The starting design is an antibody Fv that lies across a largely helical face of its target, an RNA polymerase sigma factor 70 region 4 type 2 domain-containing protein from Mycobacteriaceae. All structures and binding outcomes here are computed, and none comes from an assay.

Target: MVPSGGADQVKGALTQLSGRYRAMIYRSYYLGWTTAQIAADLGIDDDTVKGELHDALCALRAGLRSGAAQA

Starting design: VH: QVQLVQSGAEVAKPGTSVKLSCKASGYTFTDYAMQWVKQRPGQGLEWIGTIYPGNGNTGYAQKFQGKATLTADKSSKTVYMHLSSLASEDSAVYYCARDDFDGDSAMAYWGQGTSVTVSS VL: DIVMTQSHLSMSTSLGDPVSITCKASQDIANLLAWYQQKPGQSPRRLIYSASKRAIGVPDRFTGSGAGTDFTFTISSVQAEDLAVYYCQQSESNTLTFGGGTKLEIK

Predicted structure:
């Protein structure tokens, strides 16, 4: 992954995600929480967080590619 | 102290446009997105859209696509909302509000609101 | 869009009494719900986020509960300054939506 524009591009892509995906990414990467901690905070089970965090990161990567094309 | 100071009241004729501003202070402007919310007299809150000032990314409610356009100026720490083709249903108070990413997109800080009145 | 329904447009209560305001989501939103207070002539104020977390400076008498689709906002002992309209708001979607609001009136 080669971020374009760095932190601004990541935060811009985060605004395009669902709140659920954004909450998972924020807690994982900005707060350093484990999937178990994220699961407890959001009130969902740990296996669901693992699957949805993967999907959230895929969506973030797609948004970064779209943002880079528009920059 | 986080402050969002919005531009003054507008009175406009149908078919014209208006540009509202929201000046931010007391925090790093590019750390957070900005939301816009409409409230017609005696009515509830209605989300318009969001802008991330760091790179200008926007998203809009379907109802406001083509009606509202959000832009940001990092040097003045100001977000703008342009409302086009004004009609009577656009008469409302418009708020800007900061999106706290760590608050799960709950709007922690609100501007004082800008009143727009569309009259013939 | 996720529809947020507050079944009561208004509620009337007496000073010192508890009151609960409900909010129902049209689909599962986990705990991604906030509650706002809007006093007459003022901007909205966030009271609760993540369904049950009190924002800084919000008195203990304000609480929130619920997850999934059914949420409750409670004032344990209503005070005169609590006269306001209360809104719920979901953020599960990137298209945010508010409930219609519940006006609290003091007898």
């Amino acid at each position: 992954m080669v971020p374009s524009g760095g932190a601004d591009q990541v935060k811009g892509a985060l605004t395009q995600l669902s709140g659920r995906y954004r909450a998972m990414i924020y807690r994982s990467y900005y707060l350093g929480w484990t999937t178990a901690q994220i699961a407890a905070d959001l009130g969902i089970d740990d296996d669901t967080v693992k699957g949805e965090l993967h999907d959230a990161l895929c969506a973030l990567r797609a948004g970064l590619r779209s943002g880079a094309a528009q920059a | 102290q986080v402050q969002l100071v919005q531009s003054g009241a507008e009175v406009a004729k149908p078919g014209t446009s208006v540009k509202l501003s929201c000046k931010a202070s007391g925090y790093t402007f590019t750390d957070y997105a900005m939301q816009w919310v409409k409230q017609r007299p005696g009515q509830g809150l209605e989300w318009i859209g969001t802008i991330y000032p760091g790179n200008g990314n926007t998203g809009y409610a379907q109802k406001f696509q083509g009606k509202a356009t959000l832009t940001a100026d990092k040097s003045s720490k100001t977000v703008y909302m342009h409302l086009s083709s004004l009609a009577s249903e656009d008469s409302a108070v418009y708020y800007c509000a900061r999106d706290d990413f760590d608050g799960d997109s709950a709007m922690a800080y609100w501007g004082q609101g800008t009143s727009v009145t569309v009259s013939s | 869009d996720i529809v947020m329904t507050q079944s009561h447009l208004s509620m009337s209560t007496s000073l010192g009494d508890p009151v609960s305001i409900t909010c129902k989501a049209s689909q599962d939103i986990a705990n991604l719900l906030a509650w706002y207070q809007q006093k007459p002539g003022q901007s909205p104020r966030r009271l609760i986020y993540s369904a049950s977390k009190r924002a800084i400076g919000v008195p203990d008498r304000f609480t929130g509960s619920g997850a999934g689709t059914d949420f409750t906002f409670t004032i344990s002992s209503v005070q005169a300054e609590d006269l306001a309209v209360y809104y719920c708001q979901q953020s599960e979607s990137n298209t945010l939506t508010f409930g219609g609001g519940t006006k609290l009136e003091i007898k």

Numbering is sequential along each chain. Antibody residues are marked heavy or light, and unmarked residues belong to the target. The heavy chain's first two binding loops cover the helix from Asp8 to Thr15, and its third reaches Arg22, Tyr26 and Arg27. The light chain meets the stretch from Gln16 to Arg20, along with Asp41 and Leu42. Each candidate is built on, and compared with, the best design so far, called the template.

The first candidate has aspartate in place of heavy Asn55, which hydrogen-bonds to Gln9, and glycine in place of light Ser91, whose backbone bonds to that of Gly19. It ranks worse. Glycine keeps the backbone bond, but aspartate only grazes the helix, and heavy Tyr52 loses its bond to Asp8. Repulsion from Asp8 may contribute.

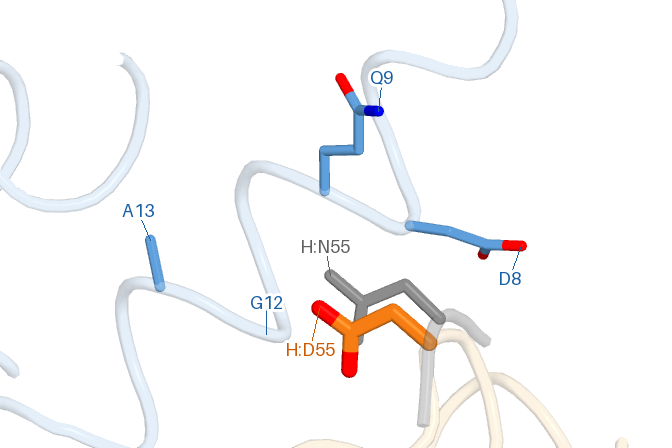
Aspartate (orange) in place of heavy Asn55 (gray), with target residues Asp8, Gln9, Gly12 and Ala13 in blue. Throughout, dashed lines are the polar contacts of just the one model drawn; a bond that most other predictions lack is treated as absent in the text.

Next comes tyrosine in place of both heavy Asn57, which bonds to the Gly12 backbone, and light Leu32, which rests against Gly19 and Arg20. Predicted binding is greatly reduced. No reliable pose emerges, perhaps because one site or both lack room for a ring.

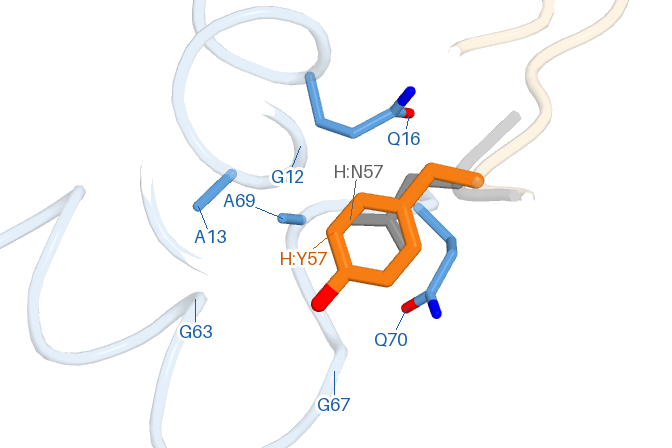
Tyrosine in place of heavy Asn57, with Gly12, Ala13 and Gln16.

Isoleucine in place of heavy Asn55 and tyrosine in place of light Ser91 again alter the partners of Gln9 and Gly19. This candidate is predicted to bind more tightly and becomes the template. Isoleucine lies against Asp8 and Gly12, heavy Asn57 gains a hydrogen bond to Thr15, and the tyrosine only brushes Gly19. A nonpolar side chain plausibly suits the helix surface that Gly12 leaves exposed, though neither mutation is tested alone.

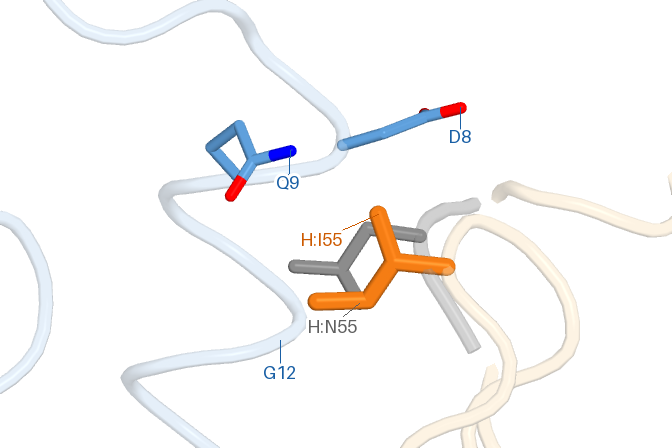
Isoleucine in place of heavy Asn55, with Asp8, Gln9 and Gly12.

Arginine in place of heavy Gly54 and phenylalanine in place of light Tyr91 change residues that merely skim Asp8 and Gly19, respectively. The pair ranks far worse. Its placement is uncertain, and such faint original contacts do not explain the loss.

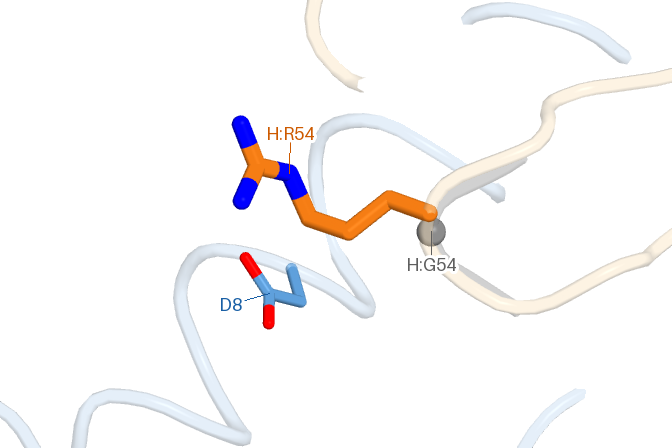
Arginine in place of heavy Gly54, with Asp8.

Another candidate has arginine in place of heavy Gly103, which grazes Gly19, Arg22 and Ala23, and asparagine in place of light Ser93, which grazes Ser18 and Gly19. Predicted binding is essentially unchanged, so the template stays. Arginine settles against Tyr26 and packing grows elsewhere, but heavy Asp102 loses Tyr26 and Arg27. The gains and losses may cancel.

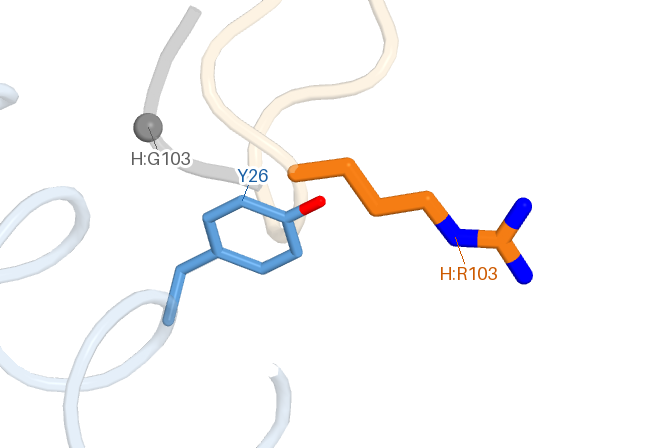
Arginine in place of heavy Gly103, with Tyr26 and the old binder overlaid on the new pose.

Serine in place of heavy Ile55, which covers Asp8 and Gly12, is paired with aspartate in place of light Asn94, which bonds to the Gln16 backbone and touches Leu17. Together they are predicted to weaken binding sharply. The model finds no dependable pose. Serine offers less nonpolar surface and the aspartate side chain cannot donate a hydrogen bond, so either could be responsible.

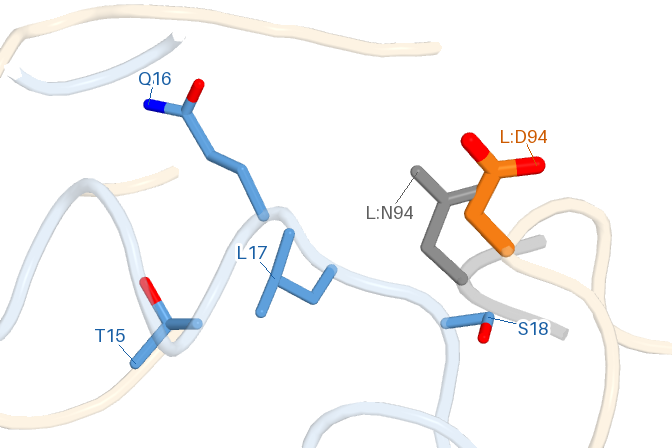
Aspartate in place of light Asn94, with Thr15, Gln16, Leu17 and Ser18.

Serine in place of heavy Ile55 recurs with asparagine in place of light Lys53, which forms a salt bridge with Asp41 while lying near the similarly charged Arg27. This candidate also ranks far worse, with no settled pose. The shared serine suggests that isoleucine's packing matters, although removing the salt bridge could also be costly.

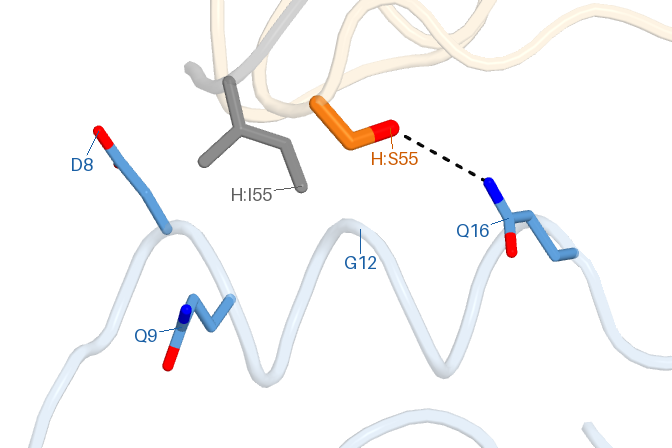
Serine in place of heavy Ile55, with Asp8, Gln9, Gly12 and Gln16.

Lysine in place of heavy Asp31, the salt-bridge partner of Lys11, accompanies phenylalanine in place of heavy Tyr52, which bonds to Asp8 and lies along the helix as far as Thr15. Predicted binding falls steeply. The lysine pairs with Asp8 instead, while phenylalanine loses Asp8 but keeps the other packing. The new salt bridge apparently cannot make up for the original polar contacts.

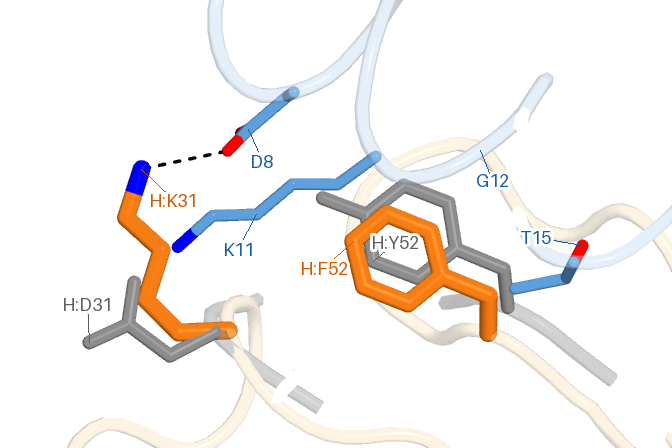
Phenylalanine in place of heavy Tyr52 and lysine in place of heavy Asp31, with Asp8, Lys11, Gly12 and Thr15.

Leucine then stands in place of both heavy Gly103, in glancing contact with the target, and light Glu92, which shares a backbone bond with Gly19 and leans on Arg20. The candidate is predicted to bind much more weakly. Its pose is unresolved; a distorted heavy loop or the loss of an acid beside Arg20 might be the cause.

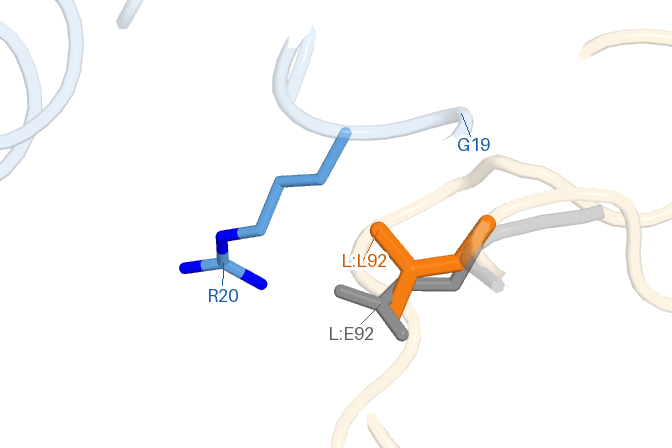
Leucine in place of light Glu92, overlaid on the earlier pose, with Gly19 and Arg20.

The next candidate has serine in place of both heavy Gly54, at the edge of Asp8, and light Leu32, against Arg20. It ranks far worse and cannot be placed with confidence. Serine may be too small and polar to support the hydrocarbon stem of Arg20.

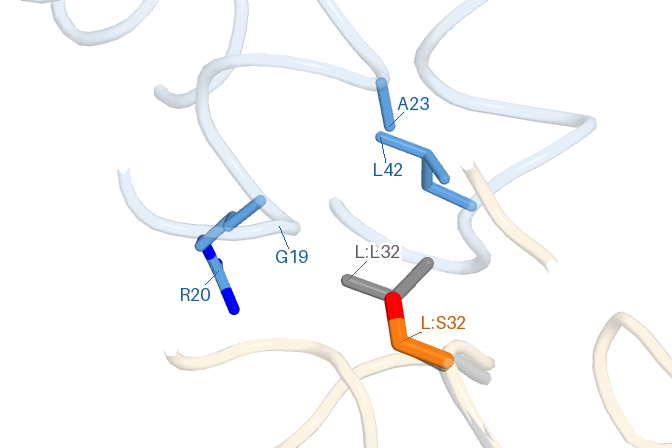
Serine in place of light Leu32, overlaid on the earlier pose, with Gly19, Arg20, Ala23 and Leu42.

Tyrosine in place of heavy Phe101, which contacts Lys11, Leu14 and Thr15, comes with tyrosine in place of light Leu32, the neighbor of Arg20. Predicted binding is much reduced, and no trustworthy pose results. Both candidates carrying light Tyr32 fare badly, which hints that the ring fits poorly there.

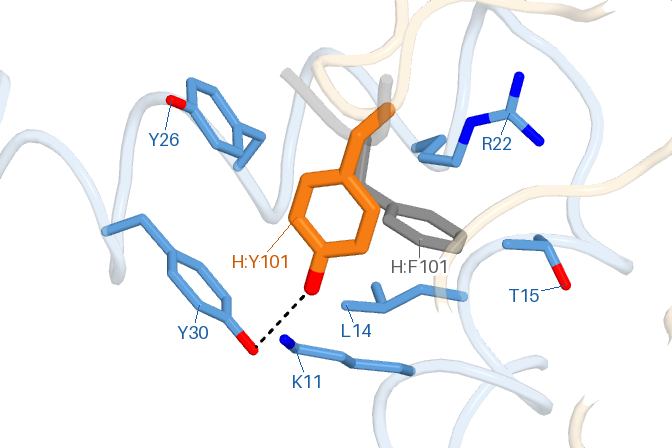
Tyrosine in place of heavy Phe101, with Lys11, Leu14, Thr15 and Arg22.

Serine in place of the scarcely engaged heavy Gly103 is combined with tryptophan in place of light Asn31, which bonds to the Asp41 backbone and touches Leu42. These mutations are predicted to weaken binding greatly. With the pose in doubt, crowding by tryptophan is only one possible explanation.

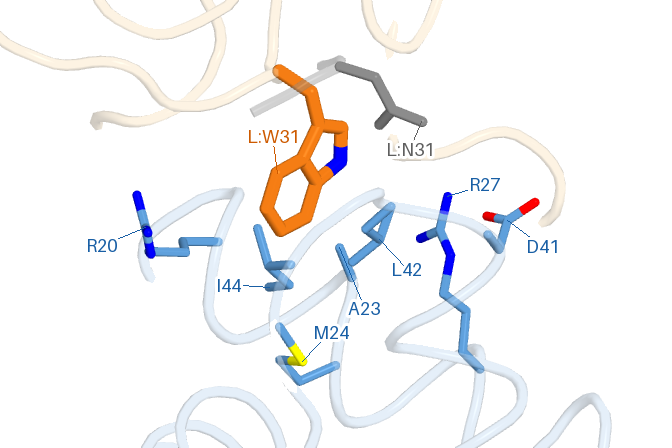
Tryptophan in place of light Asn31, with Arg20, Asp41, Leu42 and Ile44.

Glutamine in place of heavy Asp102, which rests on Tyr26 and bonds through its backbone to Arg27, joins tyrosine in place of light Leu96, which has no steady target contact. The candidate ranks about level with the template and is not kept. Glutamine retains Tyr26, and tyrosine's new hydrogen bond to Arg22 may offset the lost bond to Arg27.

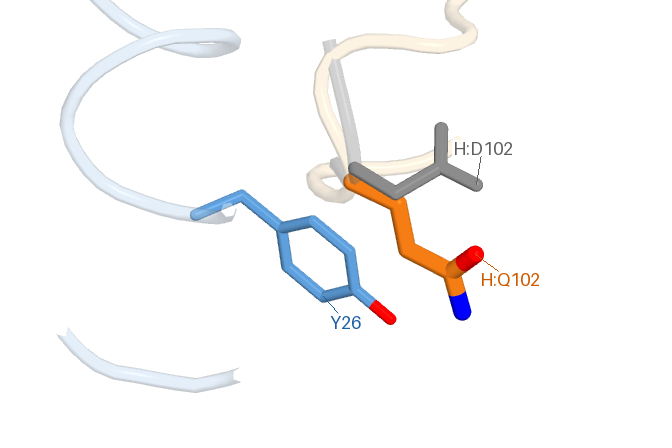
Glutamine in place of heavy Asp102, with Tyr26.

Lysine next appears in place of both heavy Asn57, bonded to Gly12 and Thr15, and heavy Asp102, in contact with Tyr26 and Arg27. Much weaker binding is predicted. The lysines still touch Gly12 and Tyr26, but the hydrogen bonds at both positions vanish. Added positive charge near the target's arginines may compound the loss.

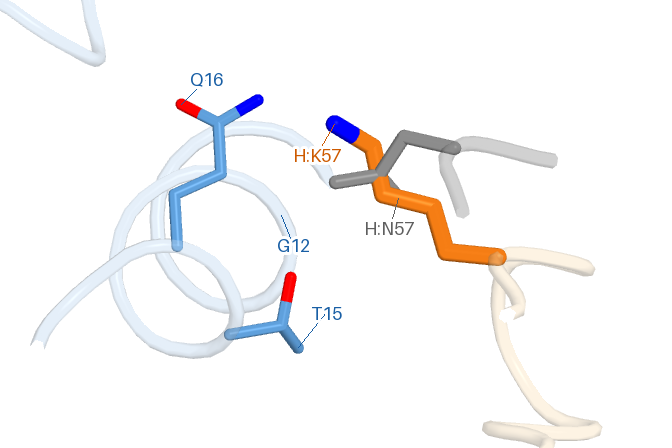
Lysine in place of heavy Asn57, with Gly12, Thr15 and Gln16.

Tyrosine in place of heavy Phe101, the ring on Lys11, Leu14 and Thr15, now accompanies lysine in place of light Asn31, the partner of Asp41 and Leu42. Predicted binding is improved, and this candidate becomes the template. Tyrosine keeps Lys11 and Leu14, while lysine makes a backbone-to-backbone bond with Leu42 and lies along Leu42 and Gly43. Light Ala30 reaches Ile44, though heavy Asp102 loses its bond to Arg27. The broader light-chain contact may explain the gain, but either mutation could contribute.

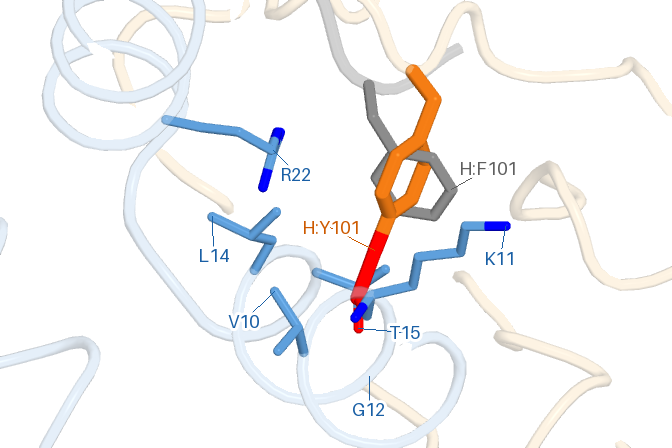
Tyrosine in place of heavy Phe101, with Val10, Lys11, Leu14 and Thr15.

Arginine in place of heavy Tyr52, which spans Asp8 to Thr15, is paired with asparagine in place of light Leu32, which supports Arg20. The result ranks far worse. The antibody adopts a different pose, with the arginine at target residues Gly51 and Asp55 and the asparagine making no steady contact. The replaced side chains probably help anchor the original arrangement.

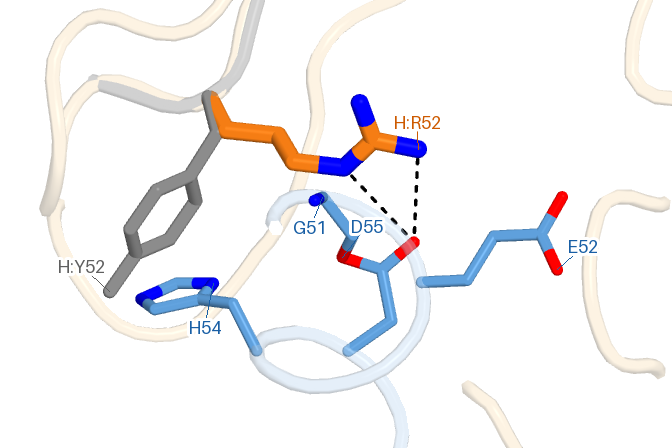
Arginine in place of heavy Tyr52, with target Gly51, Glu52, His54 and Asp55 and the old binder overlaid on the new pose.

Serine in place of heavy Gly54, which skims Asp8, comes with tryptophan in place of heavy Tyr101, which sits on Lys11 and Leu14. This candidate is predicted to bind more weakly. Serine gains a hydrogen bond to Asp8 as heavy Tyr52 loses its own, and tryptophan trades Leu14 for Tyr26 and Tyr30. The new contacts seem to be worth less than those they displace.

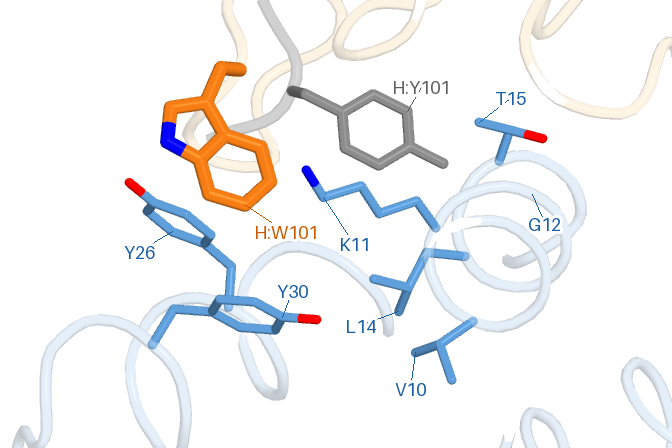
Tryptophan in place of heavy Tyr101, with Lys11, Leu14, Tyr26 and Tyr30.

The best design overall carries heavy Ile55, heavy Tyr101, light Lys31 and light Tyr91. It ranks far better than the start, and its interface is predicted with confidence.

Final design: VH: QVQLVQSGAEVAKPGTSVKLSCKASGYTFTDYAMQWVKQRPGQGLEWIGTIYPGIGNTGYAQKFQGKATLTADKSSKTVYMHLSSLASEDSAVYYCARDDYDGDSAMAYWGQGTSVTVSS VL: DIVMTQSHLSMSTSLGDPVSITCKASQDIAKLLAWYQQKPGQSPRRLIYSASKRAIGVPDRFTGSGAGTDFTFTISSVQAEDLAVYYCQQYESNTLTFGGGTKLEIK

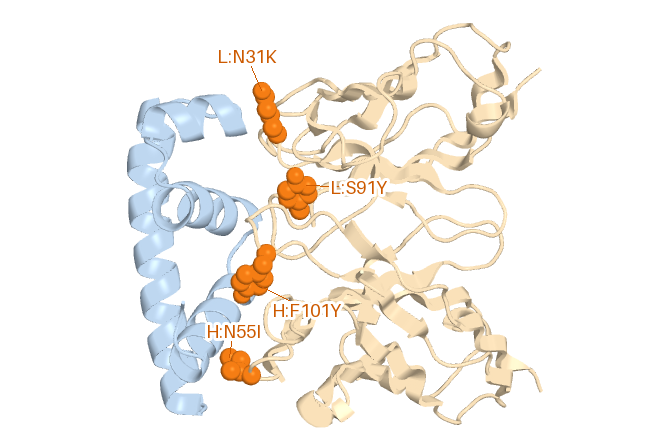
The final complex, with the target pale blue, the binder pale orange and side chains that differ from the start as orange spheres.

Along the helix from Asp8 to Thr15, the predictions favor close packing framed by specific polar contacts: an acid at heavy 31 for Lys11, tyrosine at heavy 52 for Asp8, nonpolar isoleucine at heavy 55 over Gly12, hydrogen-bonding asparagine at heavy 57, and a single aromatic ring at heavy 101 against Leu14. Heavy Asp104 and heavy Ser105, never varied, engage Arg27 and Arg22.

On the light chain, they favor leucine at 32 and glutamate at 92 around Arg20, lysine at 31 along Leu42, lysine at 53 opposite Asp41, and asparagine at 94 for the Gln16 backbone. Light Tyr91 and heavy Gly54 also belong to the preferred set, although their contacts do not show why.

Because the mutations come in pairs, each preference is an inference. The predictions argue against swapping light Leu32 for a ring or a small polar residue, putting serine or aspartate at heavy 55, reversing the heavy loops' negative charges, and adding new contacts at the expense of established ones.